# An antibody Fv against an integration host factor-like domain

The starting design was an antibody Fv that sat across a loop and the neighbouring helices of its target, an integration host factor-like helix-two turn-helix domain-containing protein. All structures and binding effects described here were predicted by computation, and none was measured.

Target sequence: MSPAANSPTKHTAAPERSLNQRMDALQKANVIRTRRAQLKRDLKAGRVSIHQLLLEPPEFLETAKVFDMLLAVPKYGRVKANKILQTCRISPSKTIGGLSDRQRAELVGMLRK

Starting design: VH: QVQLQESGPGLVKPSETLSLTCTVSGFSVSNATLHWVRQAPGKGLEWLGVIYKRGITDYNTPFTSRLTISVDTSKNQFSLKLSSVTAADTAVYYCARSRYHIIDHWGQGTLVTVSS VL: EIVLTQSPDFQSVTPKEKVTITCRASQSVSNSLHWYQQKPDQSPKLLIKHANELMSGIPSRFSGSGSGTDFTLTINSLEAEDAATYYCQQSLIGPYTFGQGTKLEIK

Predicted starting complex, target first:
Amino acid sequence: MSPAANSPTKHTAAPERSLNQRMDALQKANVIRTRRAQLKRDLKAGRVSIHQLLLEPPEFLETAKVFDMLLAVPKYGRVKANKILQTCRISPSKTIGGLSDRQRAELVGMLRK
Amino acid sequence: QVQLQESGPGLVKPSETLSLTCTVSGFSVSNATLHWVRQAPGKGLEWLGVIYKRGITDYNTPFTSRLTISVDTSKNQFSLKLSSVTAADTAVYYCARSRYHIIDHWGQGTLVTVSS
Amino acid sequence: EIVLTQSPDFQSVTPKEKVTITCRASQSVSNSLHWYQQKPDQSPKLLIKHANELMSGIPSRFSGSGSGTDFTLTINSLEAEDAATYYCQQSLIGPYTFGQGTKLEIK
């Protein structure tokens, strides 16, 4: 029968491992979201400099979009943030970890002014 | 295997320039974020500054006029120069590496004494 | 500049006891607070990153907690080799700053 045939049994460890793996991934994702949200509050308050953040990003920002982080800074609205990225030839979908050395340097140079 | 090692004179006269070199292995200085930190005898740790990839620097406020951190990629080294030293600059000086804003490797430190 | 204030400055402790060291930041550093151990005549060693993430190779008797402004380093069942000075350090906002240190001695 299907329960008895599978009881165990056999895939008990695999389903259990799969659930544990999924729970671990959800916890890590939640930590990342929480840390990013707090960092955005720090950017909004001026406690953290966006250009220094780009020079050495925290690990939890590697997959964050550059555009989203720019929008957290009060002086950059969507239009200005888009213009900054366009000037540096950076896609709006580019992640912080995905910036090339040239893109990072140009962006930091613009943001330090 | 990441290693950092400070070198330089152990004695510097007041008003002169303290100059130290950090030689690294296991990574390239051209692709790293590098710090200087010091510790006066019997005292705590004091962050001096950082040099990022491509040579951008950031110095602790009291040192902005006296401190220079630079990189020599051909020798895989980075350096510290601190001008106009006084006895208050006597300390053990550490070079260090960070990744993701976390200093994870330190040199062994070198004592520099500022004395006549 | 963010000032980190540790407590206590000094503690003499019996082996096997639980030790708690606190670090208070003058303003929020989120979870960008790290703990270092420095034994006599040695360079600092990273114990815990991001308030509570134990580094590889560090004994499980060490743990960290807290976020924002109040942080704690705990050593469950102190060992003789844990005699050292402990520093908290924040890396959220430049300049990076260290606490003044907590020296632990073994009775």

Numbering is sequential along each chain and follows no antibody scheme. Binder residues are labelled VH or VL.

VH gathered around target E56. VH S98, Y100 and H101 hydrogen-bonded to it, VH T33 and Y52 rested against it, and VH Y52 and I56 covered the adjacent target L55. Elsewhere, VL H50 and E53 met target R35, the latter through a salt bridge, while VL L92 and I93 touched target V48 and R47, respectively. Each step was compared with the baseline, meaning the best design up to that point.

## Around target Q52, L55 and E56

The first step, VH Y52K in CDR-H2, was predicted to be deleterious. The tyrosine had lain against target L55 and E56, whereas the lysine variant could not be placed reliably. A lysine near a glutamate can look attractive, but a flexible, charged chain was probably a poor substitute for a broad ring.

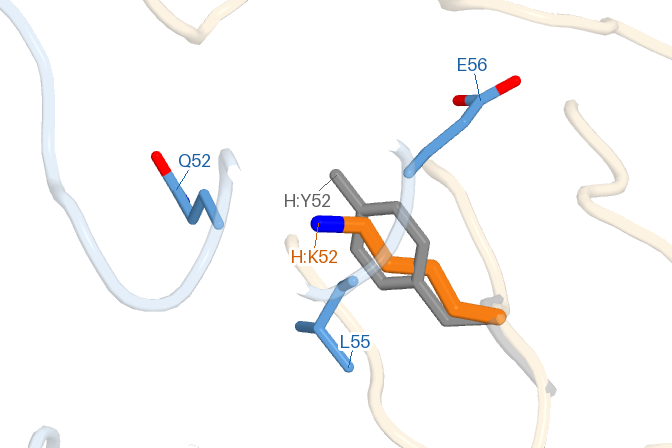
VH Y52K is laid onto the earlier design's pose, with the old side chain gray, the new one orange, and target Q52, L55 and E56 blue. Throughout, dashed lines are the polar contacts of just the one model drawn; the text counts only contacts that most of the models share.

VH Y100W in CDR-H3 was predicted to be neutral, so tyrosine stayed. Tryptophan kept the backbone hydrogen bond to target E56 and the packing against P58 and E59, but lost both the packing and the hydrogen bond at target E62. Either E62 contributed little or the larger ring made up for it.

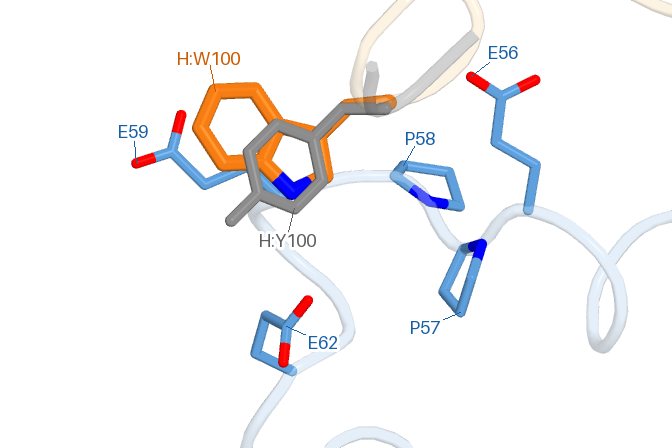
VH Y100W is shown with target E56, P57, P58, E59 and E62.

The next change, VL G94L in CDR-L3, was expected to help and entered the baseline. Glycine had made no lasting contact, while leucine leaned on target Q52 and formed a backbone hydrogen bond to it. The new side chain plausibly filled unused space, and replacing a flexible glycine may also have steadied the loop.

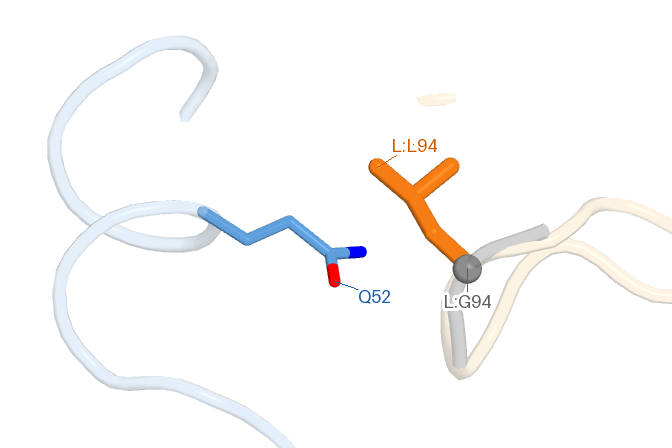
VL G94L is shown beside target Q52.

VH S98N was predicted to destabilize the complex and was dropped. Like serine, asparagine hydrogen-bonded to target E56, and it added packing there. Meanwhile VH R54 traded its contact with target A105 for a salt bridge to D101. These contacts did not clearly explain the loss, although the smaller serine may have fitted more easily.

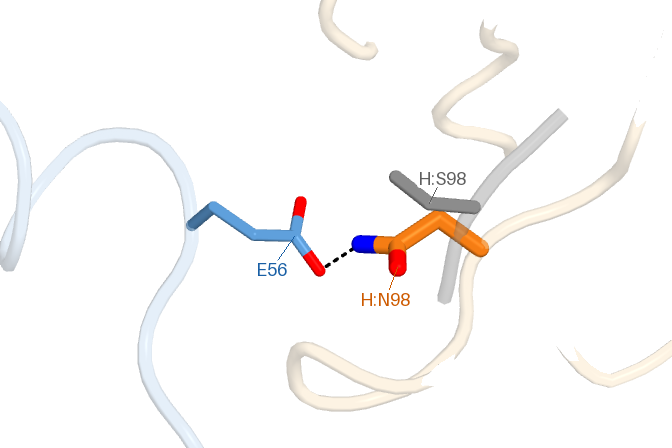
VH S98N is shown beside target E56.

Changing its neighbour, VH R99L, made no appreciable difference by the score and was not kept. Both side chains only grazed target E56, which suggested that the positive charge had done little for the interface.

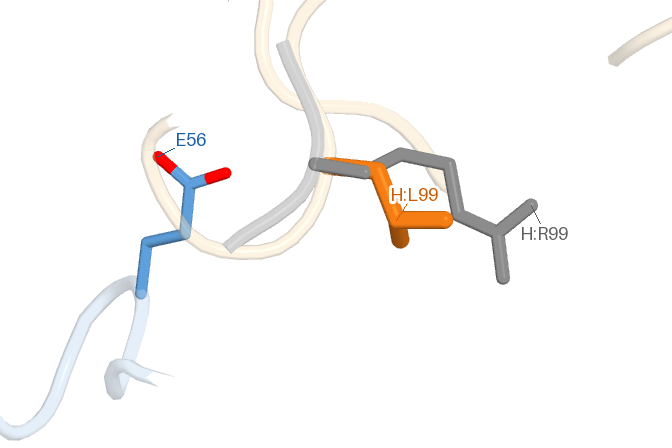
VH R99L appears with target E56.

VH Y52V was expected to hurt, and the baseline stood. The tyrosine's contacts with target L55 and E56 gave way to an uncertain pose. Valine is hydrophobic but short, so together with the lysine result this pointed to a need for the ring's size and shape.

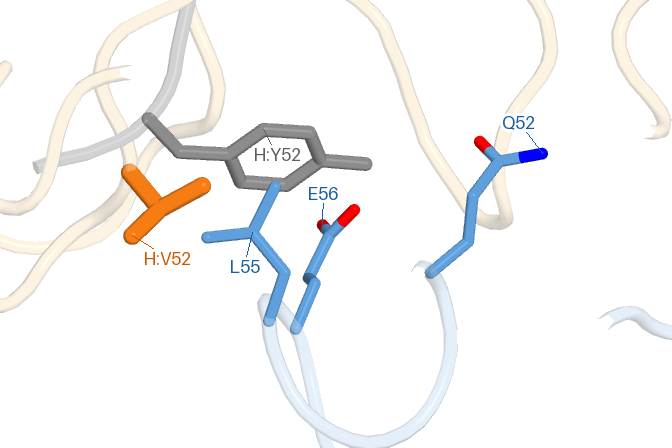
VH Y52V appears with target Q52, L55 and E56.

## The flanking loops, CDR-L3 and CDR-H2

VL S91T and L92Q, made together, were predicted to be neutral and were not retained. VL position 91 hardly reached target Q52 with either residue. At VL position 92, glutamine replaced faint contacts with target D42, V48 and Q52 with a hydrogen bond to D42. Such a bond can yield little when both partners must give up water to form it.

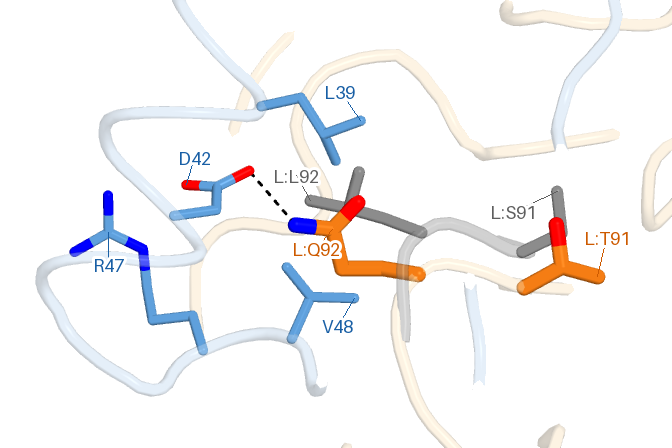
VL S91T and L92Q are shown with target L39, D42, R47 and V48.

The pair VH R54L and R99K was superior by the score, and both changes were carried forward. VH L54 lay against target A105, as the arginine had, and nearby VH I56 gained a contact with target V108. VH K99 was as marginal to target E56 as its predecessor. Leucine seemed a natural match for the nonpolar alanine and valine on this helix, but the step could not assign credit to either change.

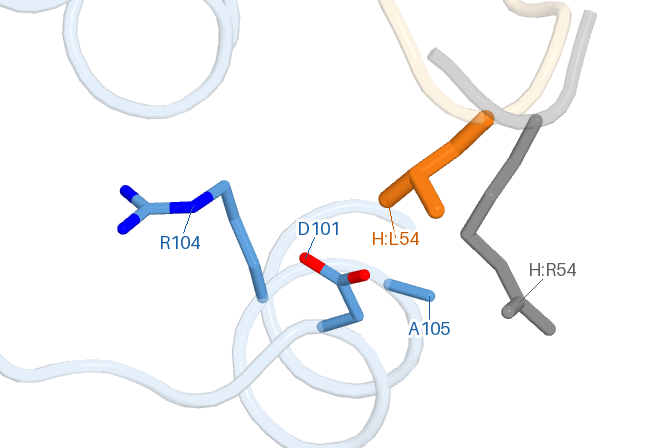
VH R54L is shown with target D101, R104 and A105.

Combining VH Y52F with VL L94F was predicted to be deleterious, so neither was adopted. Each phenylalanine kept the old packing partners: target L55 and E56 for VH, and target Q52 for VL. Around them, VH D58 exchanged a salt bridge with target R112 for a hydrogen bond to Q52, and VL S30 picked up target Q38 and D42. VH I56 lost target V108, and VL I93 lost target R47. The Fv may have shifted, but the effects of the missing hydroxyl and the bulkier VL residue could not be separated.

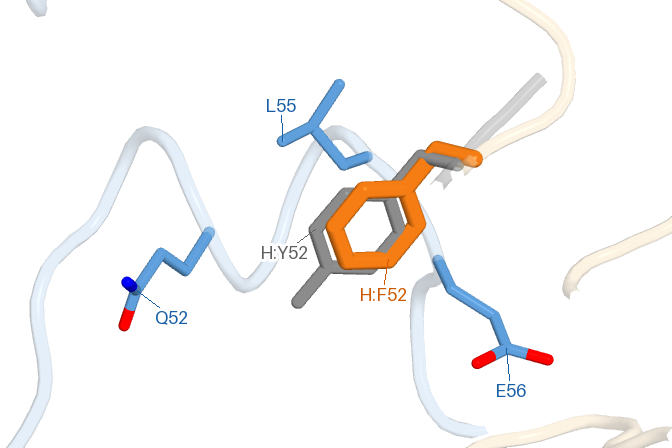
VH Y52F is drawn with target Q52, L55 and E56.

VH Y52K, tried again on the updated baseline, was predicted to destabilize the complex severely and was discarded. Once more, no dependable pose emerged without the ring over target L55 and E56. The improvements elsewhere had apparently not made that packing dispensable.

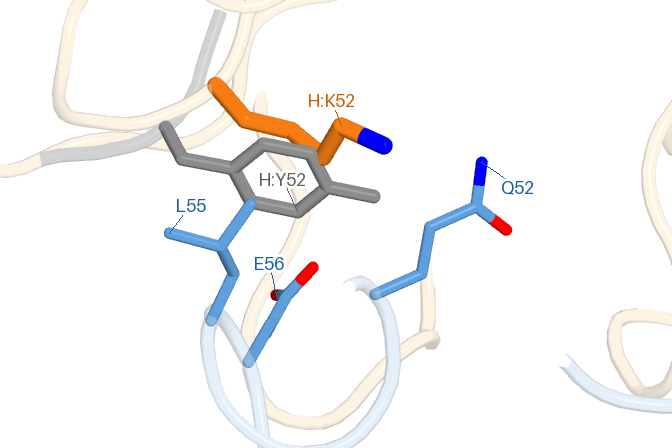
VH Y52K is drawn with target Q52, L55 and E56.

With VH L54K, the design was inferior by the score, so leucine remained. Lysine left target A105 to lie against D101 without forming a salt bridge, and VH I56 lost target V108. This single change supported a preference for a nonpolar side chain here, although it did not compare leucine directly with the original arginine.

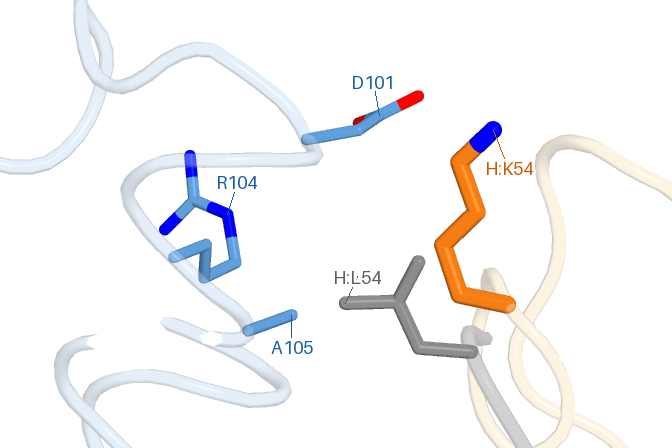
VH L54K appears with target D101, R104 and A105.

## CDR-H3 and CDR-L3 against the target loops

VH H101Y was expected to hurt and was set aside. Histidine had touched target E56 and P58, with hydrogen bonds to E56 involving each partner's backbone. Tyrosine preserved all of this and also reached target Q52 and L53. The extra contacts did not account for the result, though a larger rigid ring may have been awkward to accommodate.

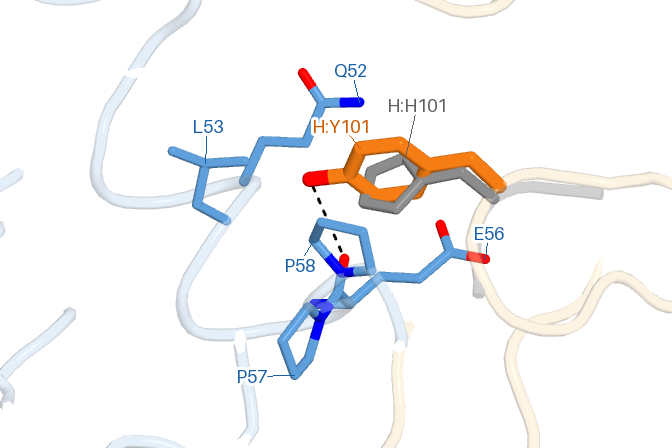
VH H101Y is shown among target Q52, L53, E56, P57 and P58.

Pairing VL L92Q with VL Y96F was predicted to be neutral, leaving the baseline unchanged. Glutamine again hydrogen-bonded to target D42, and phenylalanine gave up the tyrosine's slight contact with target E56. VH I56 also lost target V108, and VL I93 lost target R47. These differences may have been minor, or they may have cancelled.

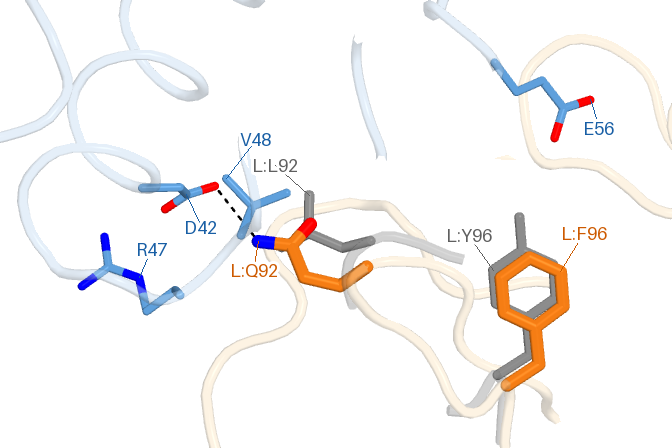
VL L92Q and Y96F are shown with target D42, R47, V48 and E56.

VL I93Y was expected neither to help nor to hurt, and was not kept. Isoleucine had touched target R47, and tyrosine extended that packing to D42 and V48, with a hydrogen bond to D42. VL N31 gained a hydrogen bond to target R35, but the salt bridge between VH D58 and target R112 disappeared, perhaps offsetting the gains.

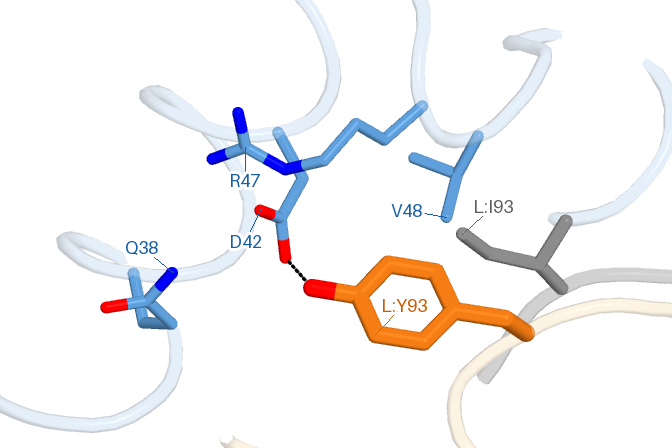
VL I93Y is drawn with target Q38, D42, R47 and V48.

VH H101R was predicted to be strongly beneficial and became part of the baseline. Arginine retained the histidine's interactions with target E56 and P58, added packing against L53 and P57, and hydrogen-bonded to the backbone of target Q52. VH K99 gained a backbone hydrogen bond to target E56 and VL S30 a hydrogen bond to target D42, while VH I56 lost target V108. Arginine's long, flexible chain probably let it follow the target loop and donate hydrogen bonds to backbone carbonyls in a way that neither histidine nor tyrosine could match.

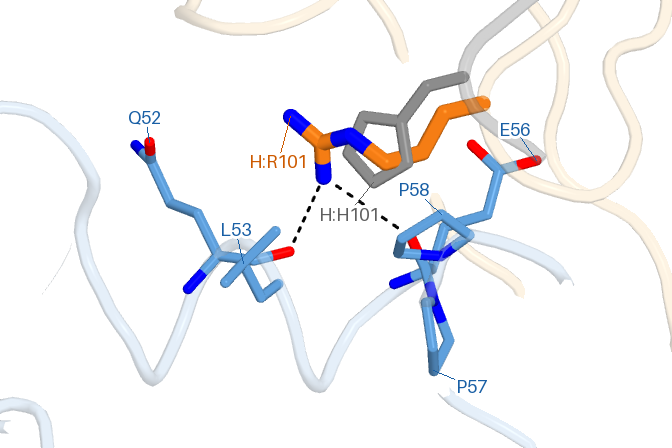
VH H101R is shown among target Q52, L53, E56, P57 and P58.

## The interface as a whole

The best design of the series carried VL G94L and VH R54L, R99K and H101R. It was far superior to the start by the score, and its interface was predicted with confidence.

Final design: VH: QVQLQESGPGLVKPSETLSLTCTVSGFSVSNATLHWVRQAPGKGLEWLGVIYKLGITDYNTPFTSRLTISVDTSKNQFSLKLSSVTAADTAVYYCARSKYRIIDHWGQGTLVTVSS VL: EIVLTQSPDFQSVTPKEKVTITCRASQSVSNSLHWYQQKPDQSPKLLIKHANELMSGIPSRFSGSGSGTDFTLTINSLEAEDAATYYCQQSLILPYTFGQGTKLEIK

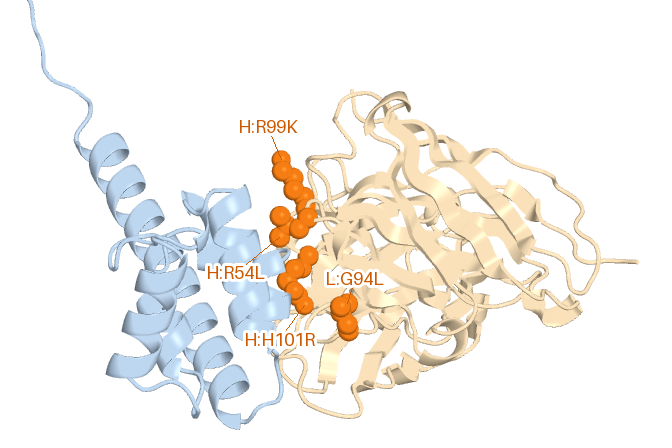
The final complex is shown with the target pale blue, the binder pale orange, and the side chains that differ from the start as orange spheres.

The predictions favored a binder centred on the target stretch from Q52 to P58. That meant arginine at VH 101 to engage the target backbone, tyrosine at VH 52 over target L55 and E56, and a small serine at VH 98. Either tyrosine or tryptophan served at VH 100. On the flanks, they favored leucine at VL 94 against target Q52, and leucine over lysine at VH 54 against target A105.

The changes to avoid, by the same predictions, were lysine or valine at VH 52, asparagine at VH 98, tyrosine at VH 101, and the paired phenylalanines at VH 52 and VL 94. Extra hydrogen bonds from CDR-L3 to target D42 brought no predicted gain, and placing lysine near an acid at VH 52 or 54 was expected to hurt. Fit to the local surface appeared to matter more than opposite charge or added contacts alone.